# Side-chain swaps in an antibody Fv against a bacterial MoaD/ThiS family protein

Target, a bacterial MoaD/ThiS family protein: MKITIEFTGITKSITQAGAIEFNVPQHFTYRDLVKMLAVKYPSMLGLIIDPDGETFMSSNMFVINGNLEFPAMILDQSPADGEFISLMSVITGG

Starting Fv (heavy chain H: and light chain L:, each numbered sequentially; target residues carry no prefix): VH: EVQLVESGGGLVQPGRSLRLSCTASGFTLSDYTMDWVRQAPGKGLEWVAEIFAFKGFVHTEYAESVKGRFTISRDDSKSIVYLQMNSLRTEDTALYYCTRIKLNLSKPNLSKYMDVWGKGTTVTVSS VL: DIQMTQSPSSVSASVGDRVTITCRASQSIRSFLNWYQQKPGKAPKLLIYKASSLESGVPSRFSGSGSGTDFTLTISSLQPEDFASYFCQQYFSYPYTFGGGTKVEME

A model of the two together, with the target as the first chain:
């Protein structure tokens, strides 16, 4: 299936692109996406991706088809074919 | 034994095409990201292209100097990585190395580097 | 593209000498830098990853330091097998780029 990831801010400086299409296997989860990004772009670790490479840092969110999602809540779900995912930083506070 | 053997180099005129092959043995190619790096005579190393692999996912990256002219690809069933080089220029003259990427992201020391290199294949682009 | 400026381009040294090679990035690459050794007629071999971490089997006379834009490879006491060319390489972002190399020669 095909997904598109939009990179903004510092992640865009790492990828050298605003948005990238990825052809991923069926059943590819958001957890697999985080791990794939950590493997492909090691310099995202400690900035966007948690240093253990398992999830996004808590200040970062997906925007999926216009809806704000907390990555930790959806890690074991899979994107839909054609899904557009924006990576963005959101301050989460009490 | 892990081994990479490049082939397909030669002497060609500018504007022509060549296809380089890299035959991998001693490991499962589909589990690894693979790169091409070149070295012009008497010069330094230049990264050329990468075919990234992760759990059935594949993506390609190119140096700006070759983008649109070179295509990296792989045939995992044959354990071969290819570099299709079109519209060759004299500045493409180099020894072309196939490389395997080692990754370690499970600890505080993040590493991504070329751990296995072939001996290279020579491409000469000359009138 | 991140440019890697390596100096000196060559150095003449004797066995036992301390050799220092520098690498400067055109923008911060934090610590995402590797050092490779290349002997004549051979493919490069990794010495140091992530600026300062020694690869397994590499002698302790090799050390790396630095972060941000300025990096150093040091050979504390040069051995006969260390006469070679040395390259830094950033892996902070695509395209990955190498320094121009430093040739360490016997004098």

All structures and effects on binding are computed, coming from predicted complexes and the scoring of their interfaces rather than from measurement.

## 1. H:F57Y and H:V58T

Swapping H:F57Y and H:V58T in CDR-H2 leaves predicted affinity about level, so the starting design remains the current lead. H:Phe57 lies against Phe22, Asn23, Val24, Pro25 and Met36. The more polar tyrosine keeps Asn23 through Pro25 but gives up Phe22 and Met36. Neither residue at H:58 makes a consistent target contact.

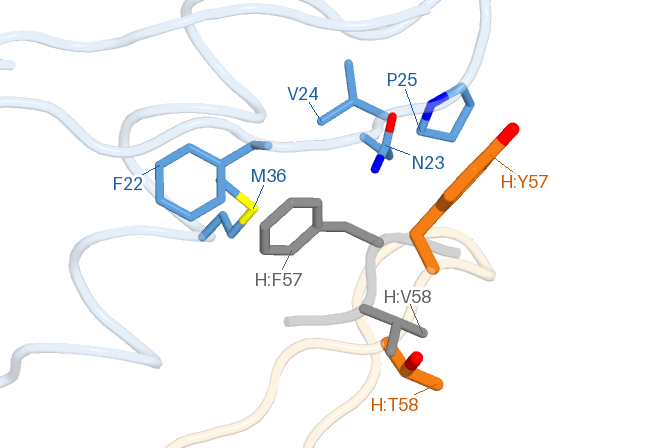
H:F57Y and H:V58T with Phe22 through Pro25 and Met36, showing old side chains in gray, new ones in orange and target residues in blue. These views use one predicted model apiece and draw its polar contacts as dashes; some don't hold up in repeat predictions, and the text doesn't count them.

## 2. H:K55S and H:F57Y

With H:K55S and H:F57Y, predicted affinity falls sharply. H:Lys55 forms a salt bridge with Asp32, although it also sits near the like charge of Lys35. The variant cannot be placed reliably on the target, so its contacts are unknown. Because H:Tyr57 is tolerated in step 1, suspicion falls on the short serine.

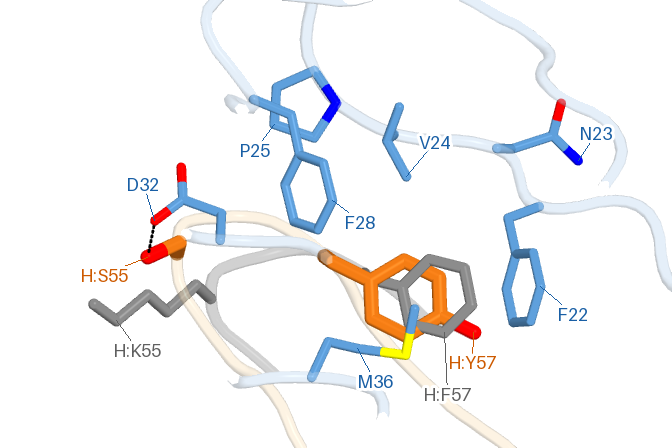
H:K55S and H:F57Y with target residues including Phe22, Phe28, Asp32 and Met36.

## 3. H:F52A and H:F54Y

The CDR-H2 pair H:F52A and H:F54Y scores far below the current lead. The original rings cover a target helix, H:Phe52 meeting Met36, Val39 and Lys40, and H:Phe54 meeting Lys35, Met36, Val39 and the loop residue Phe28. No dependable binding mode emerges for the variant. Alanine removes a ring and tyrosine adds a hydroxyl, and either could disturb this nonpolar packing.

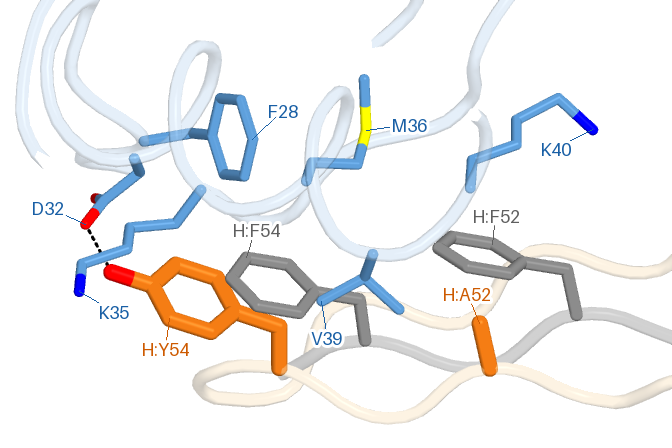
H:F52A and H:F54Y with Phe28, Asp32, Lys35, Met36, Val39 and Lys40.

## 4. H:P108G

The single swap H:P108G in CDR-H3 makes the modelled interaction stronger, and this variant becomes the current lead. The proline has no lasting target contact, whereas glycine grazes Pro51 and Asp52. Elsewhere, H:Leu110 gains Val39 and Pro42, L:Tyr94 forms a hydrogen bond to Lys40, and H:Lys55 no longer sits close to Lys35. H:Phe57 loses Asn23 and H:His59 loses Phe22. Removing proline's backbone constraint may let the loop settle more closely on the target.

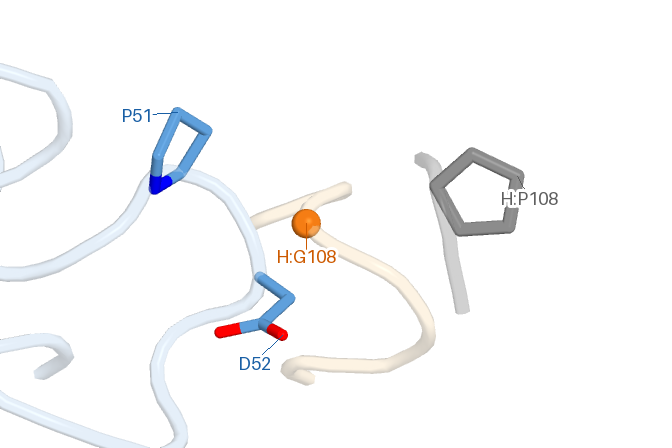
H:P108G near Pro51 and Asp52, with the old binder laid onto the new pose.

## 5. H:F52W and H:F54K

After H:F52W and H:F54K, predicted affinity decreases greatly. Tryptophan retains the contacts with Met36, Val39 and Lys40, but the lysine fails to replace H:Phe54 against Lys35, Met36 and Val39. The salt bridge from H:Lys55 to Asp32 also disappears. Trading a ring for a positive charge near Lys35 is the likelier cause, although the larger tryptophan may contribute.

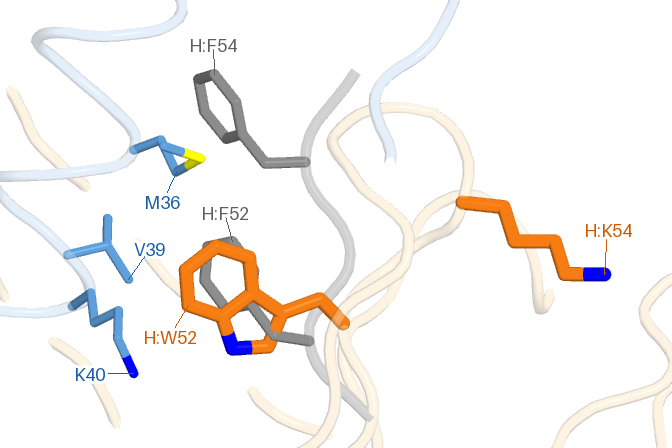
H:F52W and H:F54K with Met36, Val39 and Lys40, the old binder superimposed on the new pose.

## 6. H:F54I and L:R30S

Combining H:F54I with L:R30S in CDR-L1 makes the modelled interaction much weaker. Isoleucine keeps Lys35 and Met36 and adds Asp32, but misses Val39, as H:Leu105 and H:Leu110 now do too. L:Arg30 donates hydrogen bonds to the backbone of Pro42, Ser43 and Leu45, which serine appears too short to reach. Both chains lose contacts, so the cost cannot be assigned to one swap.

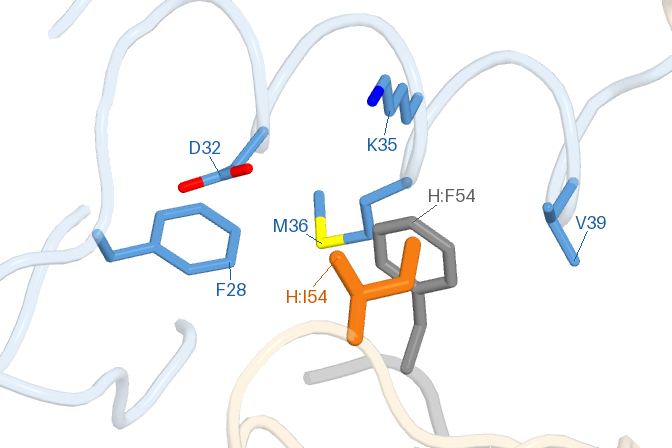
H:F54I with Phe28, Asp32, Lys35, Met36 and Val39.

## 7. H:F57V

On its own, H:F57V scores below the current lead. Phenylalanine rests against Phe22 and Met36, while valine meets Asn23, Val24 and Pro25 in a shifted pose. H:Phe54 and H:Leu105 gain contacts, but H:Phe52 loses Met36, and H:His59 loses its packing with Ile20 and Lys40. In this background, the smaller side chain seems unable to hold CDR-H2 in place.

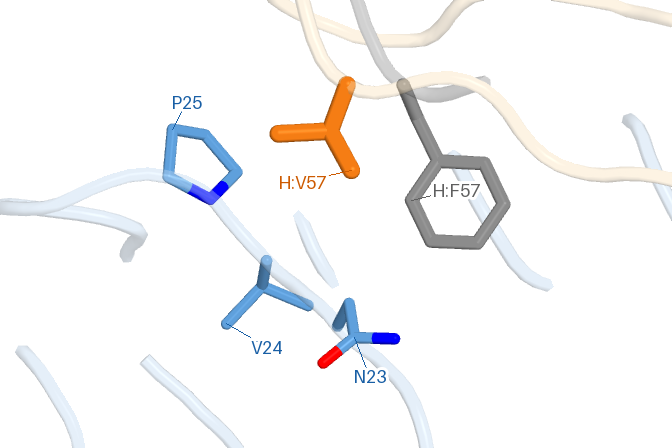
H:F57V with Asn23, Val24 and Pro25, the old binder overlaid on the new pose.

## 8. H:F52G

H:F52G sends predicted affinity steeply down. Glycine removes the side chain that covers Met36, Val39 and Lys40, and the modelling yields no trustworthy arrangement of the complex. This step isolates H:52 and suggests that its ring is an anchor, though added backbone flexibility could also matter.

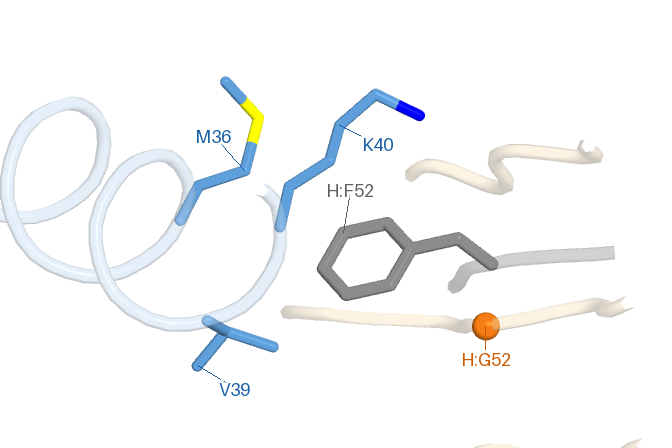
H:F52G with Met36, Val39 and Lys40.

## 9. H:F57V and H:V58I

When H:F57V is paired with H:V58I, predicted affinity falls. As in step 7, the pose shifts, H:Val57 exchanges Phe22 and Met36 for Asn23 through Pro25, and H:Phe52 loses Met36. H:Ile58, like the valine it replaces, has no regular contact with the target, so its extra bulk offers no evident compensation.

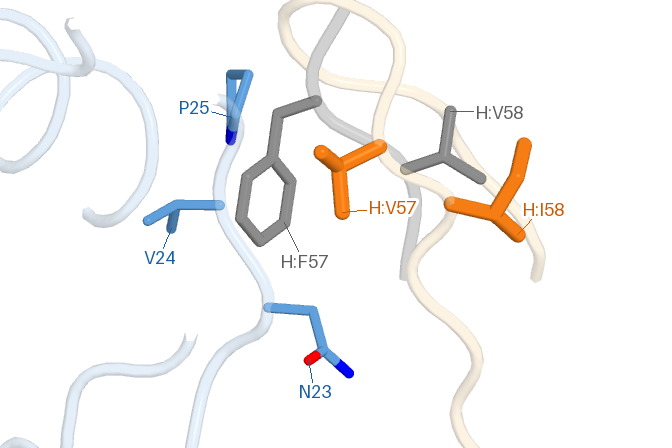
H:F57V and H:V58I with Asn23, Val24 and Pro25, the old binder laid onto the new pose.

## 10. H:F52I and L:Y91K

The variant carrying H:F52I and L:Y91K scores far below the current lead. Isoleucine maintains none of the ring's contacts with Met36, Val39 and Lys40, and both H:Phe54 and H:Leu110 lose Val39. L:91 in CDR-L3 only brushes Pro42 before and after. Hydrophobicity alone therefore seems insufficient at H:52, although the new light-chain charge may share the cost.

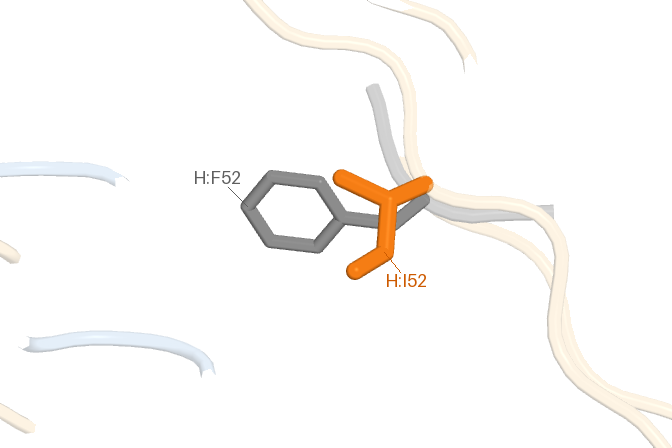
H:F52I, with the old binder overlaid on the new pose and no target residue close enough to draw.

## 11. H:K55Y and H:L103T

H:K55Y with H:L103T leaves the modelled interaction essentially unchanged, and neither swap is kept. Lysine's salt bridge to Asp32 and packing against Phe28 give way to glancing tyrosine contacts with Pro25, Phe28 and Asp32. In CDR-H3, threonine sits more firmly against Val39 than leucine does, and H:Gly108 gains a backbone hydrogen bond with Asp52. The salt bridge thus appears replaceable, at least alongside these gains.

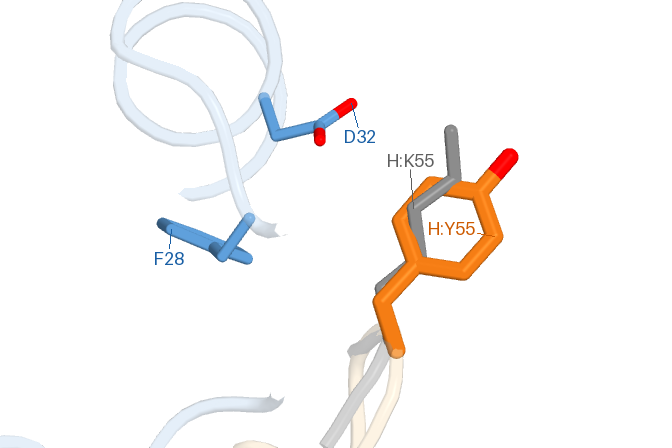
H:K55Y with Phe28 and Asp32.

## 12. H:G56Y and L:S93I

With H:G56Y and L:S93I, predicted affinity rises, and both swaps pass into the current lead. H:Gly56 only skims Asn23 and Pro25, whereas tyrosine lies against Pro25. In CDR-L3, isoleucine reaches Gln16 and Ser43 from a position where serine makes no stable contact. H:His59 also regains Phe22, and L:Phe92 adds Pro42. Either swap could help by burying more surface, and their effects are not separated.

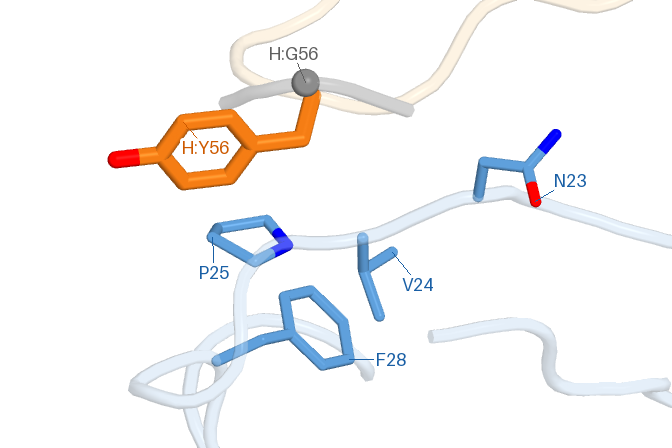
H:G56Y with Asn23, Val24, Pro25 and Phe28.

## 13. H:L105E and L:R30K

Following H:L105E and L:R30K, the modelled interaction gets weaker. The CDR-H3 glutamate keeps leucine's contact with Val39 and adds a salt bridge to Lys35. L:Lys30 retains the hydrogen bond to the Leu45 backbone but loses the one to Pro42, and H:Leu110 parts from Leu45. The new charge pair may not repay the desolvation of glutamate or the loss of arginine's broader hydrogen bonding.

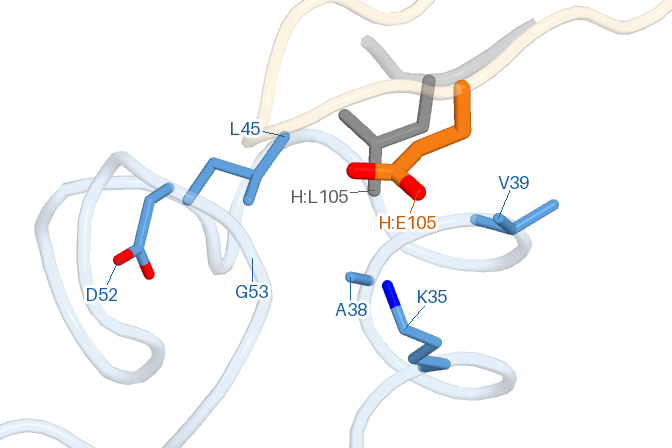
H:L105E with Lys35, Ala38, Val39, Leu45, Asp52 and Gly53.

## 14. H:K55A and H:V58L

Together, H:K55A and H:V58L produce a large decrease in predicted affinity. In the current lead, H:Lys55 and H:Val58 make only marginal contact with Asp32 and Phe22 respectively, and losing these hardly explains the result. The effect may be indirect, since H:Phe52 loses Val39 and H:Phe54 loses Lys35 and Met36. Taken with steps 2 and 11, this hints that size matters more than charge at H:55.

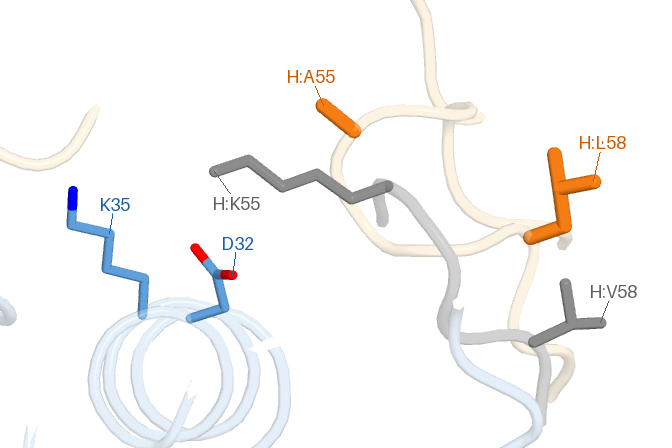
H:K55A and H:V58L with Asp32 and Lys35.

## 15. H:F52Q and H:F57I

The combination of H:F52Q and H:F57I scores far below the current lead, and its position on the target is uncertain. It removes the ring over Met36, Val39 and Lys40 along with H:Phe57, which at this stage contacts Phe22, Phe28, Leu33 and Met36. Polar glutamine is probably a poor match for the helix face, but the isoleucine cannot be cleared.

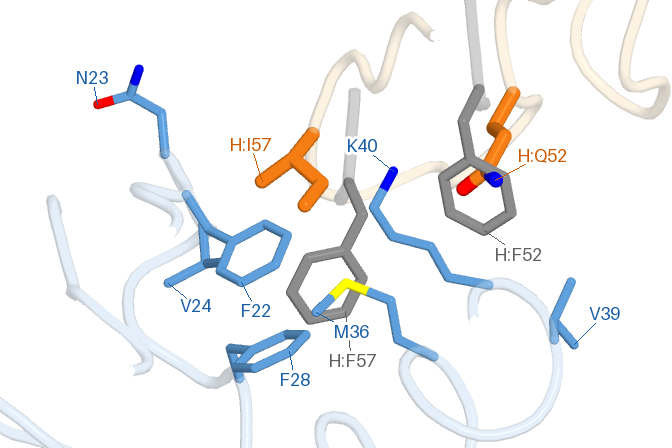
H:F52Q and H:F57I with target residues including Phe22, Phe28, Met36, Val39 and Lys40.

## 16. H:Y56I and H:F57V

On swapping H:Y56I and H:F57V, predicted affinity increases, and the variant becomes the current lead. Isoleucine preserves the contact with Pro25. Valine keeps Phe22, Phe28 and Met36, trading Leu33 for Val24. H:Phe54 gains Phe28, H:His59 gains a hydrogen bond to Lys40, and H:Leu105 reaches Leu45.

The same valine lowers predicted affinity in steps 7 and 9, where its neighbour is H:Gly56. H:Ile56 may help seat it in the hydrophobic patch, although the backgrounds also differ at L:93.

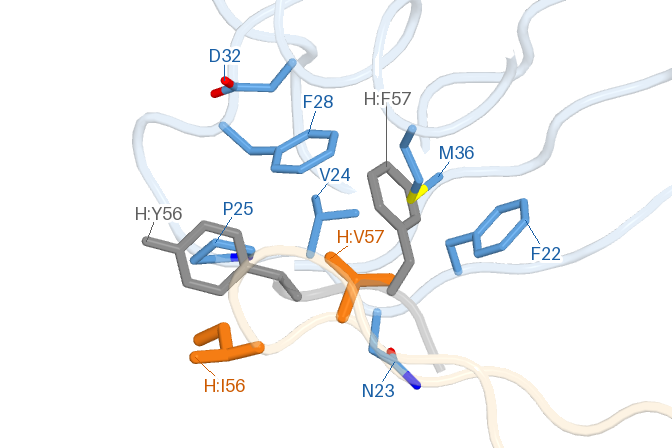
H:Y56I and H:F57V with target residues including Phe22, Val24, Pro25, Phe28 and Met36.

## Final design and what the predictions favor

The lead from step 16 is the best overall, with predicted affinity far above that of the starting design. Its net swaps are H:G56I, H:F57V, H:P108G and L:S93I.

Final Fv: VH: EVQLVESGGGLVQPGRSLRLSCTASGFTLSDYTMDWVRQAPGKGLEWVAEIFAFKIVVHTEYAESVKGRFTISRDDSKSIVYLQMNSLRTEDTALYYCTRIKLNLSKGNLSKYMDVWGKGTTVTVSS VL: DIQMTQSPSSVSASVGDRVTITCRASQSIRSFLNWYQQKPGKAPKLLIYKASSLESGVPSRFSGSGSGTDFTLTISSLQPEDFASYFCQQYFIYPYTFGGGTKVEME

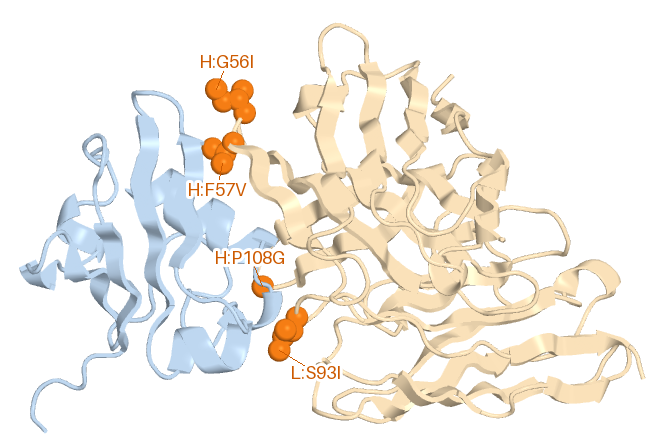
The whole final complex, with the target in pale blue, the binder in pale orange and side chains that differ from the start as orange spheres.

Above all, the predictions favor aromatic cover of the target helix around Met36, Val39 and Lys40, supplied by H:Phe52 and H:Phe54. Every variant altering either scores far lower, though only H:F52G is tested alone. Beside them, the patch formed by Phe22, Val24, Pro25 and Phe28 suits hydrophobic residues at H:56 and H:57, best chosen as a pair. A long or bulky side chain appears preferable at H:55, as does flexible glycine over proline at H:108.

Around this core, the favored design engages Lys40 through a hydrogen bond from H:His59 and a salt bridge from H:Glu61, while the CDR-H3 leucines gather around Val39. L:Arg30 bonds to the backbone of Pro42 and Leu45, light-chain aromatics cover Lys40 through Ser43, and nonpolar L:Ile93 extends the interface to Gln16.

The predictions argue against removing the rings at H:52 and H:54, or placing valine at H:57 beside H:Gly56. On the weaker evidence of paired swaps, they also disfavor small residues at H:55, replacement of L:Arg30, and glutamate at H:105, even though it forms a salt bridge.